# Side-chain replacements in a minibinder against a PTS EIIA component

The target was the ascorbate-specific PTS system EIIA component from Corynebacterium.

Target sequence: MAELALPLHRIVVGSHTEWSHAVRSCLSLLEKDGLITSTYSNAVITSIKSGEGLYMDLGYEVLLAHTRPEQGSLGVGLALTVLDSPVLLNGDQRHPIRQIWGLCALDSHSHQELMANFAKVLMNEAIRQKISQATSATEIHDLISQA

Starting binder sequence: MIEEVFDKFFNDALEFLSKNNLTIEEAIKEFEKFIKKYSGYGLTESEKKEALILYKIAYIFVKFSQ

In silico complex, binder last:
């Protein structure tokens, strides 16, 4: 399950001081695998800048970075970037983010299936906290595989 | 028990949000009334926060489908 949607090479632990660079860095993991275009990534960032995309802040410092497939999705998958310090969406103290989950899908069915699996991880408070505290991609991948 | 409650909650949220074309701000305001329907299950504050996450996910599902 997790290996098909979130393989080890799409999990990164890193540092960023600027939210848009952090989001683009996470989405670049999907770009490198040919799952989204740079237009898709631009649409996500533009949406957050405008305020229309702030709903993607799910709380608990978790961002679900996505947009509609017609804006440049080429496949189905997830990427995860975990930050050692939170970034603030639009510099706004109300929107601290530590976990950036990039998501792309091709249709409503694959979108729903991917979101359901993501929700299982997010709903587990212990797993969510351990992911935020993790220092390696392998550690995170193991945690998610156990979920 | 709690897993079944969250499954019911998620499906109820999908139905509610599908029938009511709300902005995200309006939907969040409605969450407070929505969660009260589940007061009989004795949800902890942590579980109510998890329910809010599920509710936001349901909102995303509805908007992606529209």
């Amino acid at each position: 399950m997790a290996e098909l949607a979130l393989p080890l090479h799409r999990i990164v632990v890193g540092s960023h001081t600027e939210w848009s660079h952090a989001v683009r860095s996470c989405l670049s993991l999907l770009e490198k695998d040919g799952l989204i275009t740079s237009t898709y990534s631009n649409a996500v960032i533009t949406s957050i800048k405008s305020g229309e995309g702030l709903y993607m802040d799910l709380g608990y410092e978790v961002l679900l970075a996505h947009t509609r497939p017609e804006q440049g999705s080429l496949g189905v998958g997830l990427a995860l970037t975990v930050l050692d310090s939170p970034v603030l969406l639009n510099g706004d103290q109300r929107h601290p983010i530590r976990q950036i989950w990039g998501l792309c899908a091709l249709d409503s069915h694959s979108h729903q299936e991917l979101m359901a699996n993501f929700a299982k991880v997010l709903m587990n408070e212990a797993i969510r906290q351990k992911i935020s505290q993790a220092t390696s991609a392998t550690e995170i991948h193991d945690l998610i595989s156990q979920a | 028990m709690i897993e079944e409650v969250f499954d019911k909650f998620f499906n109820d949220a999908l139905e509610f949000l599908s029938k009511n074309n709300l902005t995200i701000e309006e939907a969040i305001k409605e969450f407070e009334k929505f969660i009260k329907k589940y007061s009989g299950y004795g949800l902890t504050e942590s579980e109510k926060k998890e329910a809010l996450i599920l509710y936001k996910i349901a909102y995303i599902f509805v908007k992606f489908s529209q």

All structures and binding outcomes described here were predicted by computation, and none was measured.

## 1. I to M at position 24

The first candidate replaced I24, on the binder's second helix, which rested against target Y55. I to M at position 24 left predicted binding about as it was.

Methionine still met Y55, and binder F64 picked up a contact with target H66. One sizeable hydrophobic side chain apparently served as well as the other, and the starting sequence remained the working design.

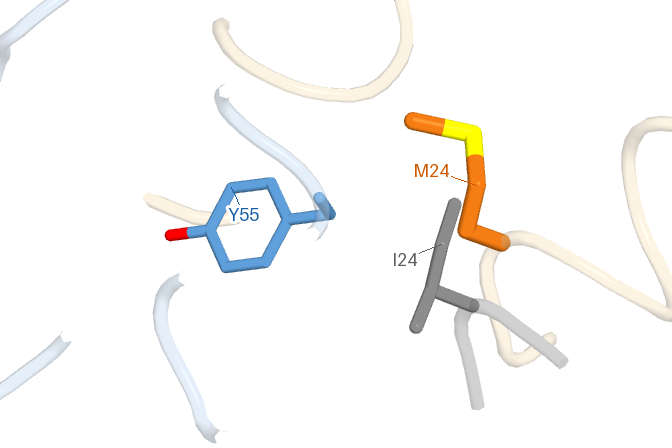
I to M at position 24, with the old side chain in gray, the new one in orange and target Y55 in blue. Throughout, dashed lines are the polar contacts of just the one model drawn; the description keeps to bonds found in a majority of the models.

## 2. I to A at position 24

The same isoleucine, lying against target Y55, was next cut back to a methyl group. Within the binder, the change of I to A at position 24 increased predicted affinity, and it entered the working design.

Alanine still reached Y55, while binder I57 lost its contact with target A119. A methyl group seemed sufficient here, and removing the extra bulk may have let the helix settle more comfortably beside the tyrosine.

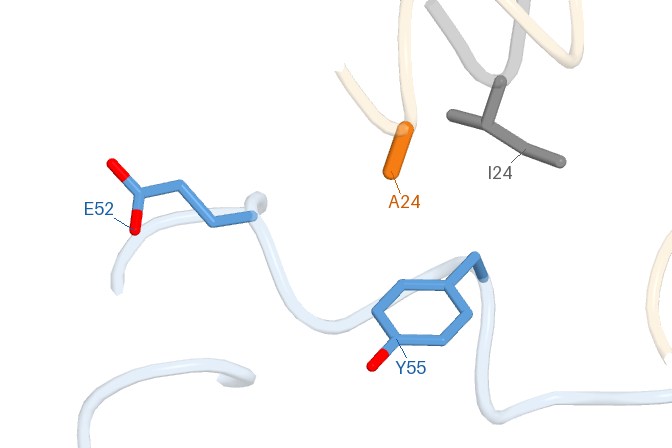
I to A at position 24, with target E52 and Y55.

## 3. I to E at position 57

Binder I57, in the middle of the third helix, lay against target M115. With I to E at position 57 in place, the binder was predicted to bind far worse.

The complex could not be modelled with confidence, so there were no new contacts to inspect. The likely cost was burying a carboxylate on a hydrophobic surface, where it would shed water without finding a compensating partner. Isoleucine stayed.

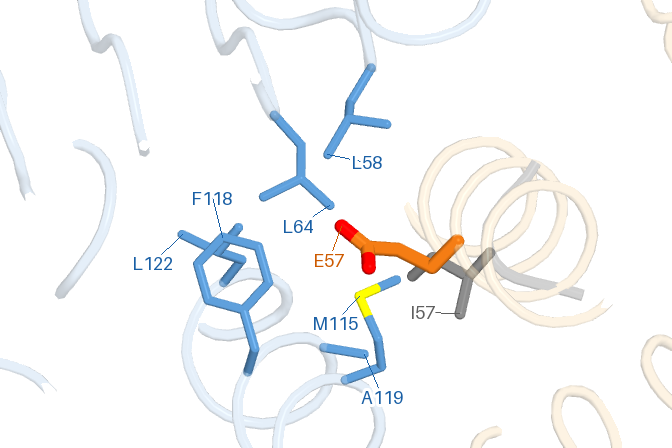
I to E at position 57, with target residues including M115, F118, A119 and L122.

## 4. F to Y at position 10

Binder F10, on the first helix, had no consistent contact with the target. F to Y at position 10 had an essentially neutral influence on computed binding.

Tyrosine did not engage the target either, although binder F61 lost touch with target M115. The added hydroxyl probably lay too far from the interface to matter, and it was not adopted.

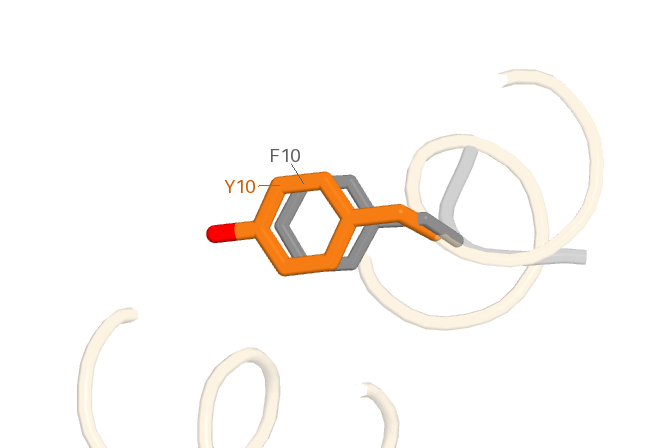
F to Y at position 10, with no target residue near enough to be drawn.

## 5. I to T at position 57

This candidate returned to binder I57 and its contact with target M115. The binder was modified through I to T at position 57, and its predicted affinity fell.

No reliable arrangement of the complex emerged. Threonine keeps the branching of isoleucine but is shorter and more polar. Together with the larger loss for glutamate, this suggested that the site needed a hydrophobic side chain, and I57 was retained.

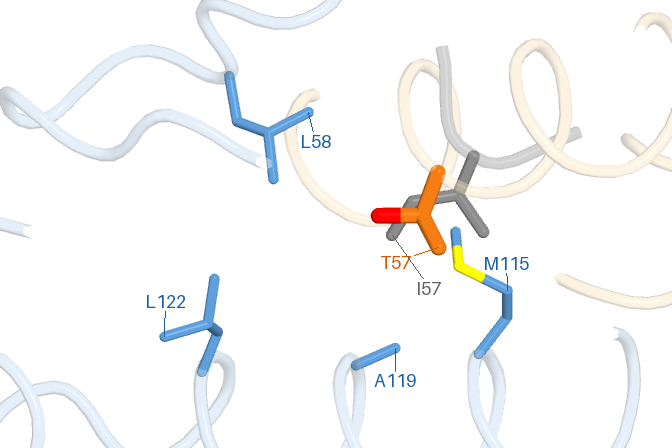
I to T at position 57, with target L58, M115, A119 and L122.

## 6. K to R at position 56

Binder K56, on the third helix, made a hydrogen bond to the backbone of target D57 and leaned on target L58. K to R at position 56 weakened predicted binding, so lysine stayed.

Arginine kept both interactions and added a hydrogen bond to the L58 backbone. Elsewhere, binder F6 gained target M123, and binder I57 gained target F118 and A119. Against that, binder I53 lost target M123, and binder F64 lost target A105 and D107. Accommodating the larger guanidinium group may have shifted the helix enough to outweigh the extra bond.

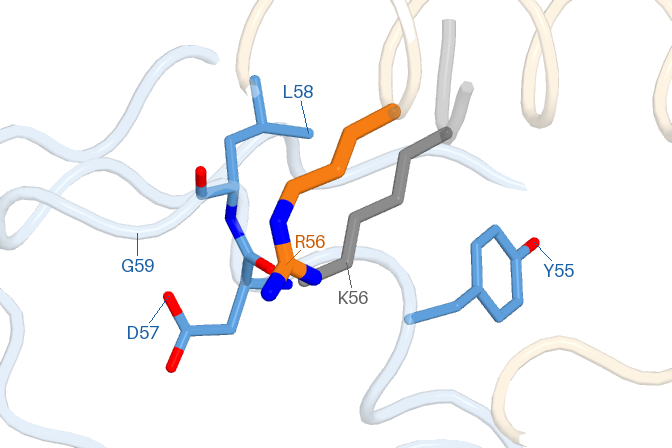
K to R at position 56, with target Y55, D57, L58 and G59.

## 7. S to I at position 46

Binder S46, near the start of the third helix, had formed a hydrogen bond with target E125 in the starting model, but in the working design it only grazed target Y60. The change of S to I at position 46 decreased computed affinity and was dropped.

Isoleucine merely brushed Y60 and E125. Binder I57 regained target A119, but binder F64 lost target D107 and S108. A greasy side chain was probably a poor match beside a carboxylate, with little surface to bury against.

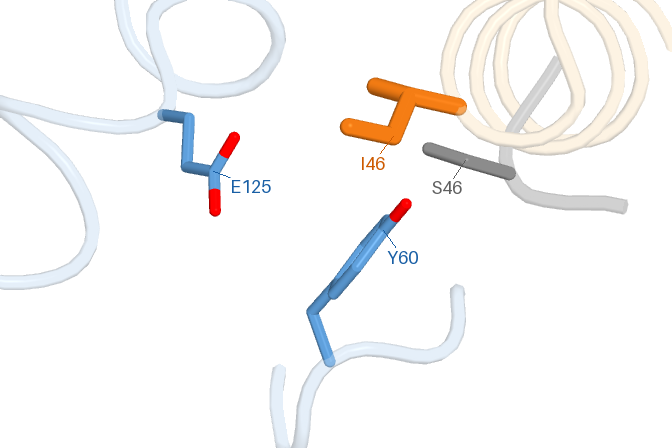
S to I at position 46, with target Y60 and E125.

## 8. F to L at position 61

Binder F61, toward the end of the third helix, sat against H111, Q112 and M115 on a target helix. With F to L at position 61 in place, the binder was expected to bind far better. The replacement joined A24 in the working design.

Leucine kept Q112 and M115 but gave up H111, and binder I57 regained target A119. The gain plausibly came from shape, with a smaller aliphatic side chain fitting against this helix more easily than a broad, rigid ring.

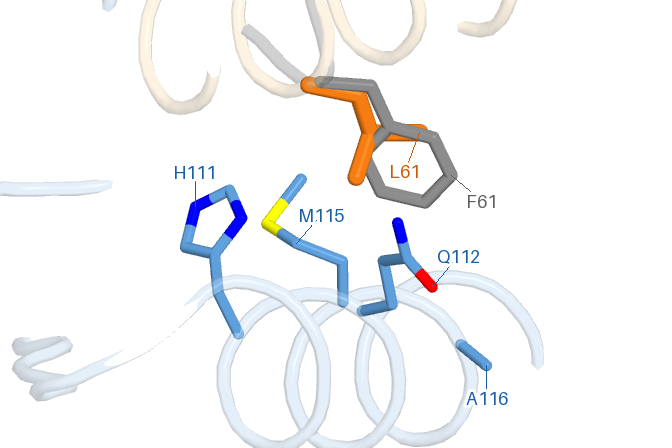
F to L at position 61, with target H111, Q112, M115 and A116.

## 9. D to M at position 7

Binder D7 lay on the first helix and made no lasting contact with the target. D to M at position 7 was roughly neutral for predicted binding.

Methionine found no stable partner on the target either. Trading a charge for a hydrophobic group presumably mattered little outside the interface, and the working design kept aspartate.

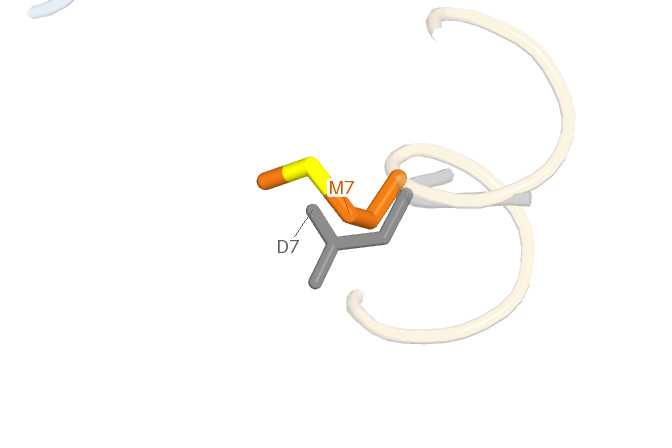
D to M at position 7, with no target residue close enough to show.

## 10. I to Y at position 60

Binder I60, on the third helix, nestled among target Y55, H66 and M115. When the binder was modified through I to Y at position 60, its predicted affinity fell sharply.

The modelling gave no trustworthy placement for this candidate. Since isoleucine already met several parts of the target at once, there was probably no room for a long aromatic side chain with a polar tip. I60 was kept.

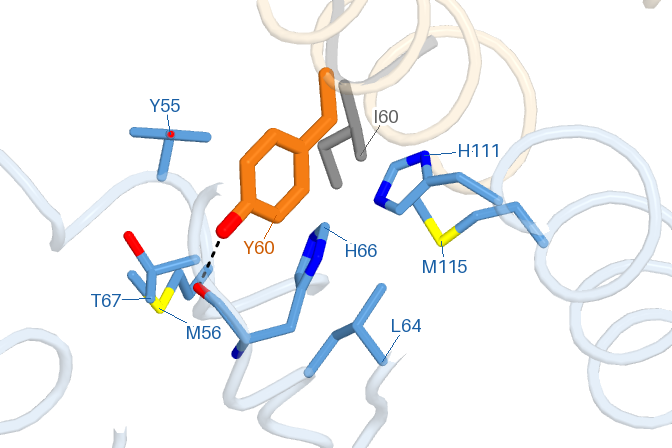
I to Y at position 60, with target residues including Y55, L64, H66 and M115.

## 11. L to H at position 61

In the working design, binder L61 contacted target Q112 and M115. L to H at position 61 greatly weakened modelled binding, and leucine stayed.

Histidine lay against target H111 and Q112 and made a hydrogen bond to H111, but it lost M115. Binder I60 also gained target L64, and binder S65 formed a hydrogen bond with target S108. These additions apparently could not pay for putting a polar ring where leucine had supplied a hydrophobic fit.

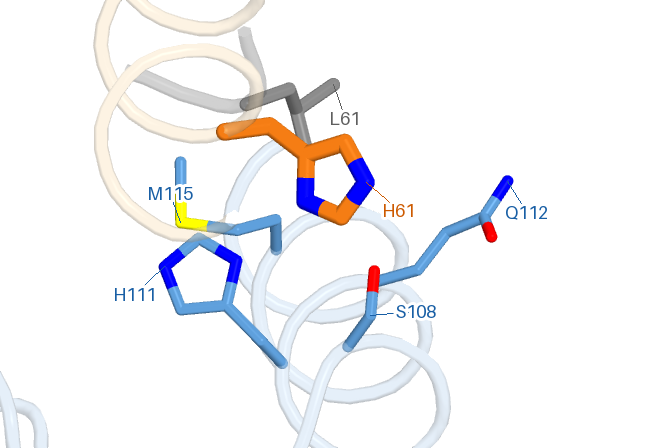
L to H at position 61, with target S108, H111, Q112 and M115.

## 12. S to K at position 46

Binder S46 still made only a glancing contact with target Y60. The change of S to K at position 46 increased predicted affinity, and it was carried forward with A24 and L61.

Lysine formed a salt bridge with target E125. Binder S65 gained a hydrogen bond to target S108, while binder I57 lost target A119. The charge pair was the likeliest source of the improvement, since lysine offered both the reach and the positive charge that serine and isoleucine lacked.

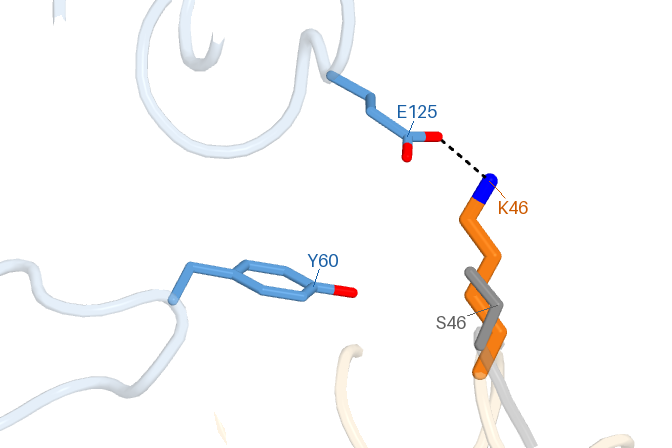
S to K at position 46, with target Y60 and E125.

## 13. E to D at position 25

Binder E25, next to A24 on the second helix, had no persistent target contact. With E to D at position 25 in place, the binder was predicted to bind about the same.

Aspartate just skimmed target G51. The charge was unchanged and the position peripheral, which probably explained the lack of effect. The working design kept glutamate.

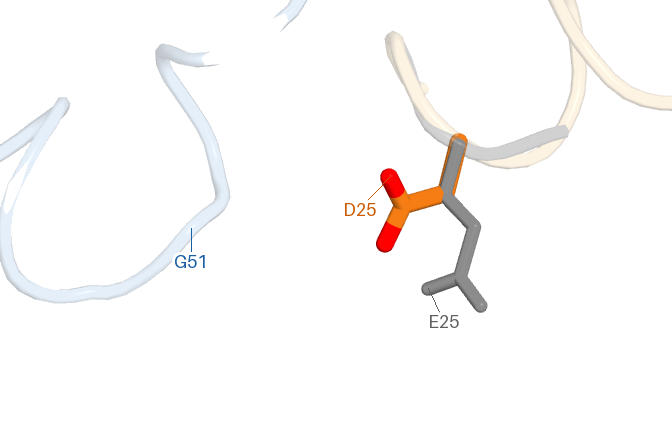
E to D at position 25, with target G51.

## 14. L to Q at position 54

Binder L54, on the third helix, rested on target M123. L to Q at position 54, although within the binding region, had little influence on computed binding and was not adopted.

Glutamine kept only a marginal contact with M123. That methionine was also contacted by binder E50 and I53, which may have made the leucine's contribution dispensable.

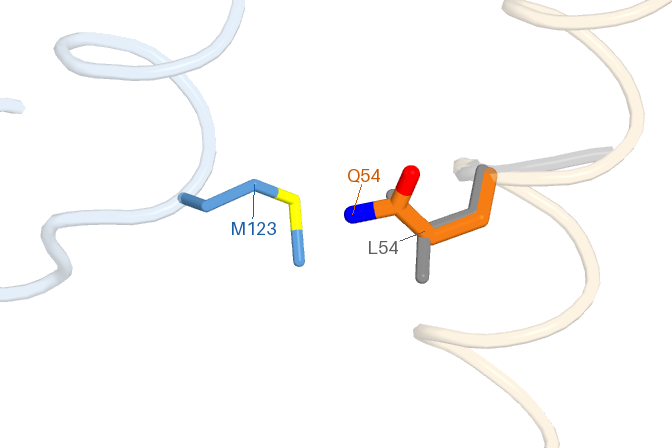
L to Q at position 54, with target M123.

## 15. F to L at position 64

Near the binder's C terminus, F64 was surrounded by target P69, A105, L106, D107, S108 and H111. The binder was modified through F to L at position 64, and its expected affinity dropped steeply.

Of those partners leucine held only H111, while adding target H66, and binder L61 also gained H111. The phenyl ring seemed necessary to span this site and reach the target's 105–107 loop. The exchange that had helped at position 61 thus hurt one helical turn away, and F64 stayed.

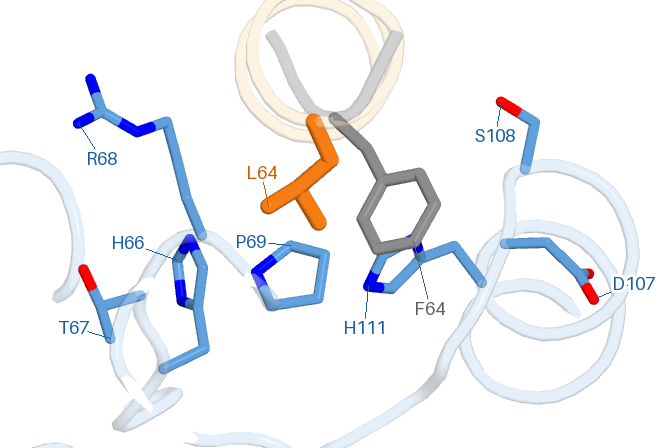
F to L at position 64, with target residues including H66, P69, D107, S108 and H111.

## 16. A to L at position 24

Binder A24 touched target Y55 from the second helix. A to L at position 24 weakened predicted binding severely and was discarded.

Leucine still contacted Y55, and binder K46, I57 and L61 gained packing against target E125, A119 and H111, respectively. Binder F64, however, lost target A105, D107 and S108. The added bulk may have tilted the binder and partly unseated that distant ring.

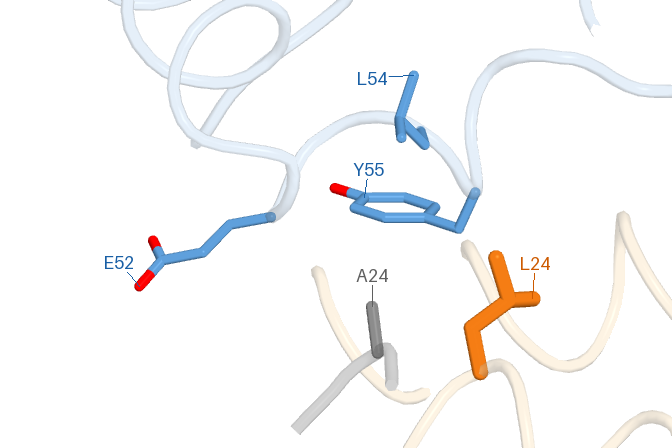
A to L at position 24, with target E52, L54 and Y55.

## 17. A to V at position 24

This candidate made a smaller addition to binder A24, again beside target Y55. With A to V at position 24 in place, the binder was predicted to bind worse, so alanine remained.

Valine met Y55 with no contact changes elsewhere, so the contacts alone did not explain the loss. Limited room was a reasonable inference, since alanine had outperformed isoleucine, leucine and valine, and methionine had only matched isoleucine.

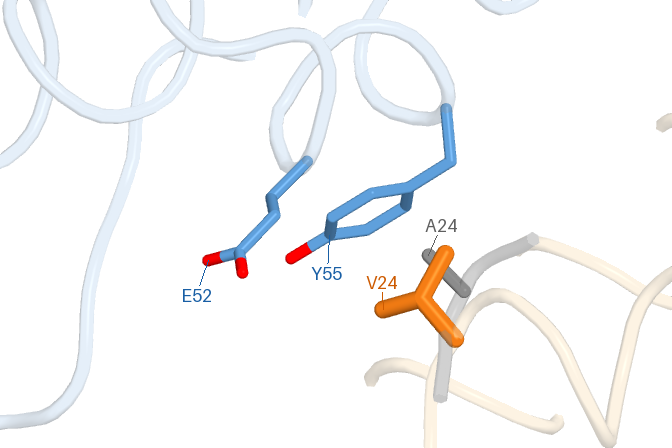
A to V at position 24, with target E52 and Y55.

## 18. L to Y at position 61

Binder L61, seated against target Q112 and M115, was replaced once more. L to Y at position 61 strongly disfavored binding in the prediction, and leucine was retained.

Tyrosine preserved both contacts and added a hydrogen bond to the Q112 backbone, so no missing interaction accounted for the result. Phenylalanine, histidine and tyrosine had all fared far worse than leucine, which pointed to ring shape as the probable common problem.

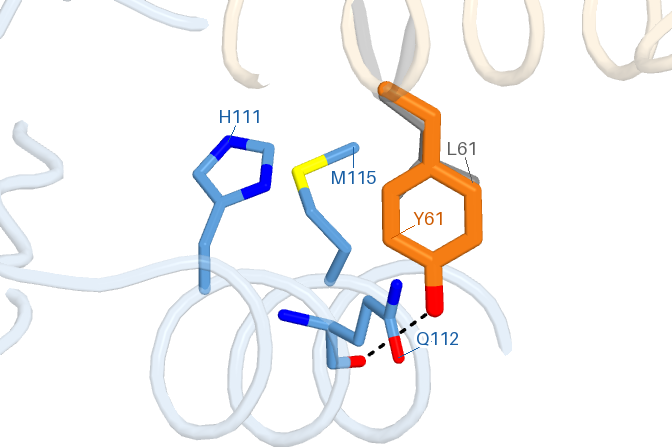
L to Y at position 61, with target H111, Q112 and M115.

## 19. K to L at position 46

Binder K46 held the salt bridge to target E125. The change of K to L at position 46 decreased modelled affinity, and lysine stayed.

Leucine lost the bridge and came only lightly against target Y60. As with isoleucine earlier, a hydrocarbon side chain seemed to have little to offer this acidic edge of the interface.

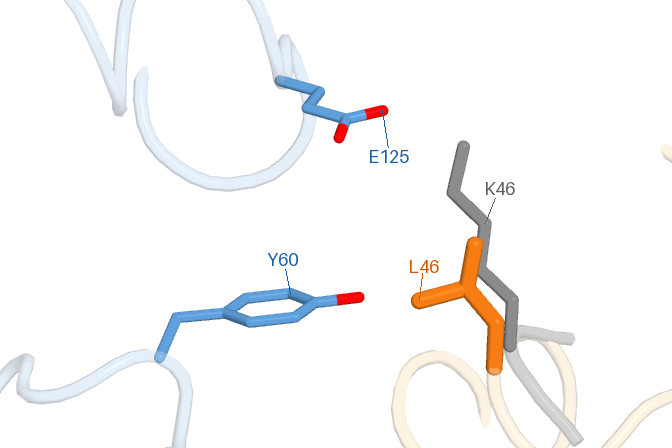
K to L at position 46, with target Y60 and E125.

## The final design and what the target wanted

The best design was candidate 12, which combined I to A at position 24, S to K at position 46 and F to L at position 61. It was predicted to bind far better than the starting binder, and its interface was modelled with confidence.

Final binder sequence: MIEEVFDKFFNDALEFLSKNNLTAEEAIKEFEKFIKKYSGYGLTEKEKKEALILYKIAYILVKFSQ

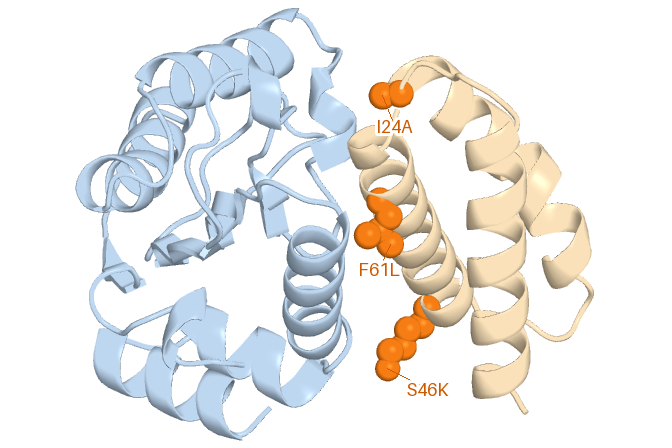
The whole final complex, with the target in pale blue, the binder in pale orange and the side chains that differ from the start as orange spheres.

The predictions favored an interface carried by the binder's third helix, with aliphatic side chains at I57, I60 and L61 gathered around target M115. Beyond them, they favored an aromatic ring at binder position 64, lying among target P69, H111 and residues 105–108. At the other end of the helix they preferred a positive charge at position 46, facing target E125, and on the second helix a very small side chain at position 24, beside target Y55.

Around that core, lysine was preferred to arginine at binder position 56, where it bonded to the backbone of target D57. Binder I53 lay against target Y60, L122 and M123, binder E50 against target M123, and binder Y59 against target Y55. Binder K63 made a backbone hydrogen bond to target R68, and binder S65 a hydrogen bond to target S108. Positions 50, 53, 59, 63 and 65 were never varied, so their preferences remained unknown, while the replacements tried at 7, 10, 25 and 54 made little difference.

In the binder, the predictions disfavored polar or acidic residues at 57, tyrosine at 60, rings at 61, leucine at 64, side chains larger than alanine at 24 and hydrophobic residues at 46. Extra hydrogen bonds at 56 and 61 came with weaker predicted binding, so this target appeared to reward side chains of fitting size and shape more than additional contacts.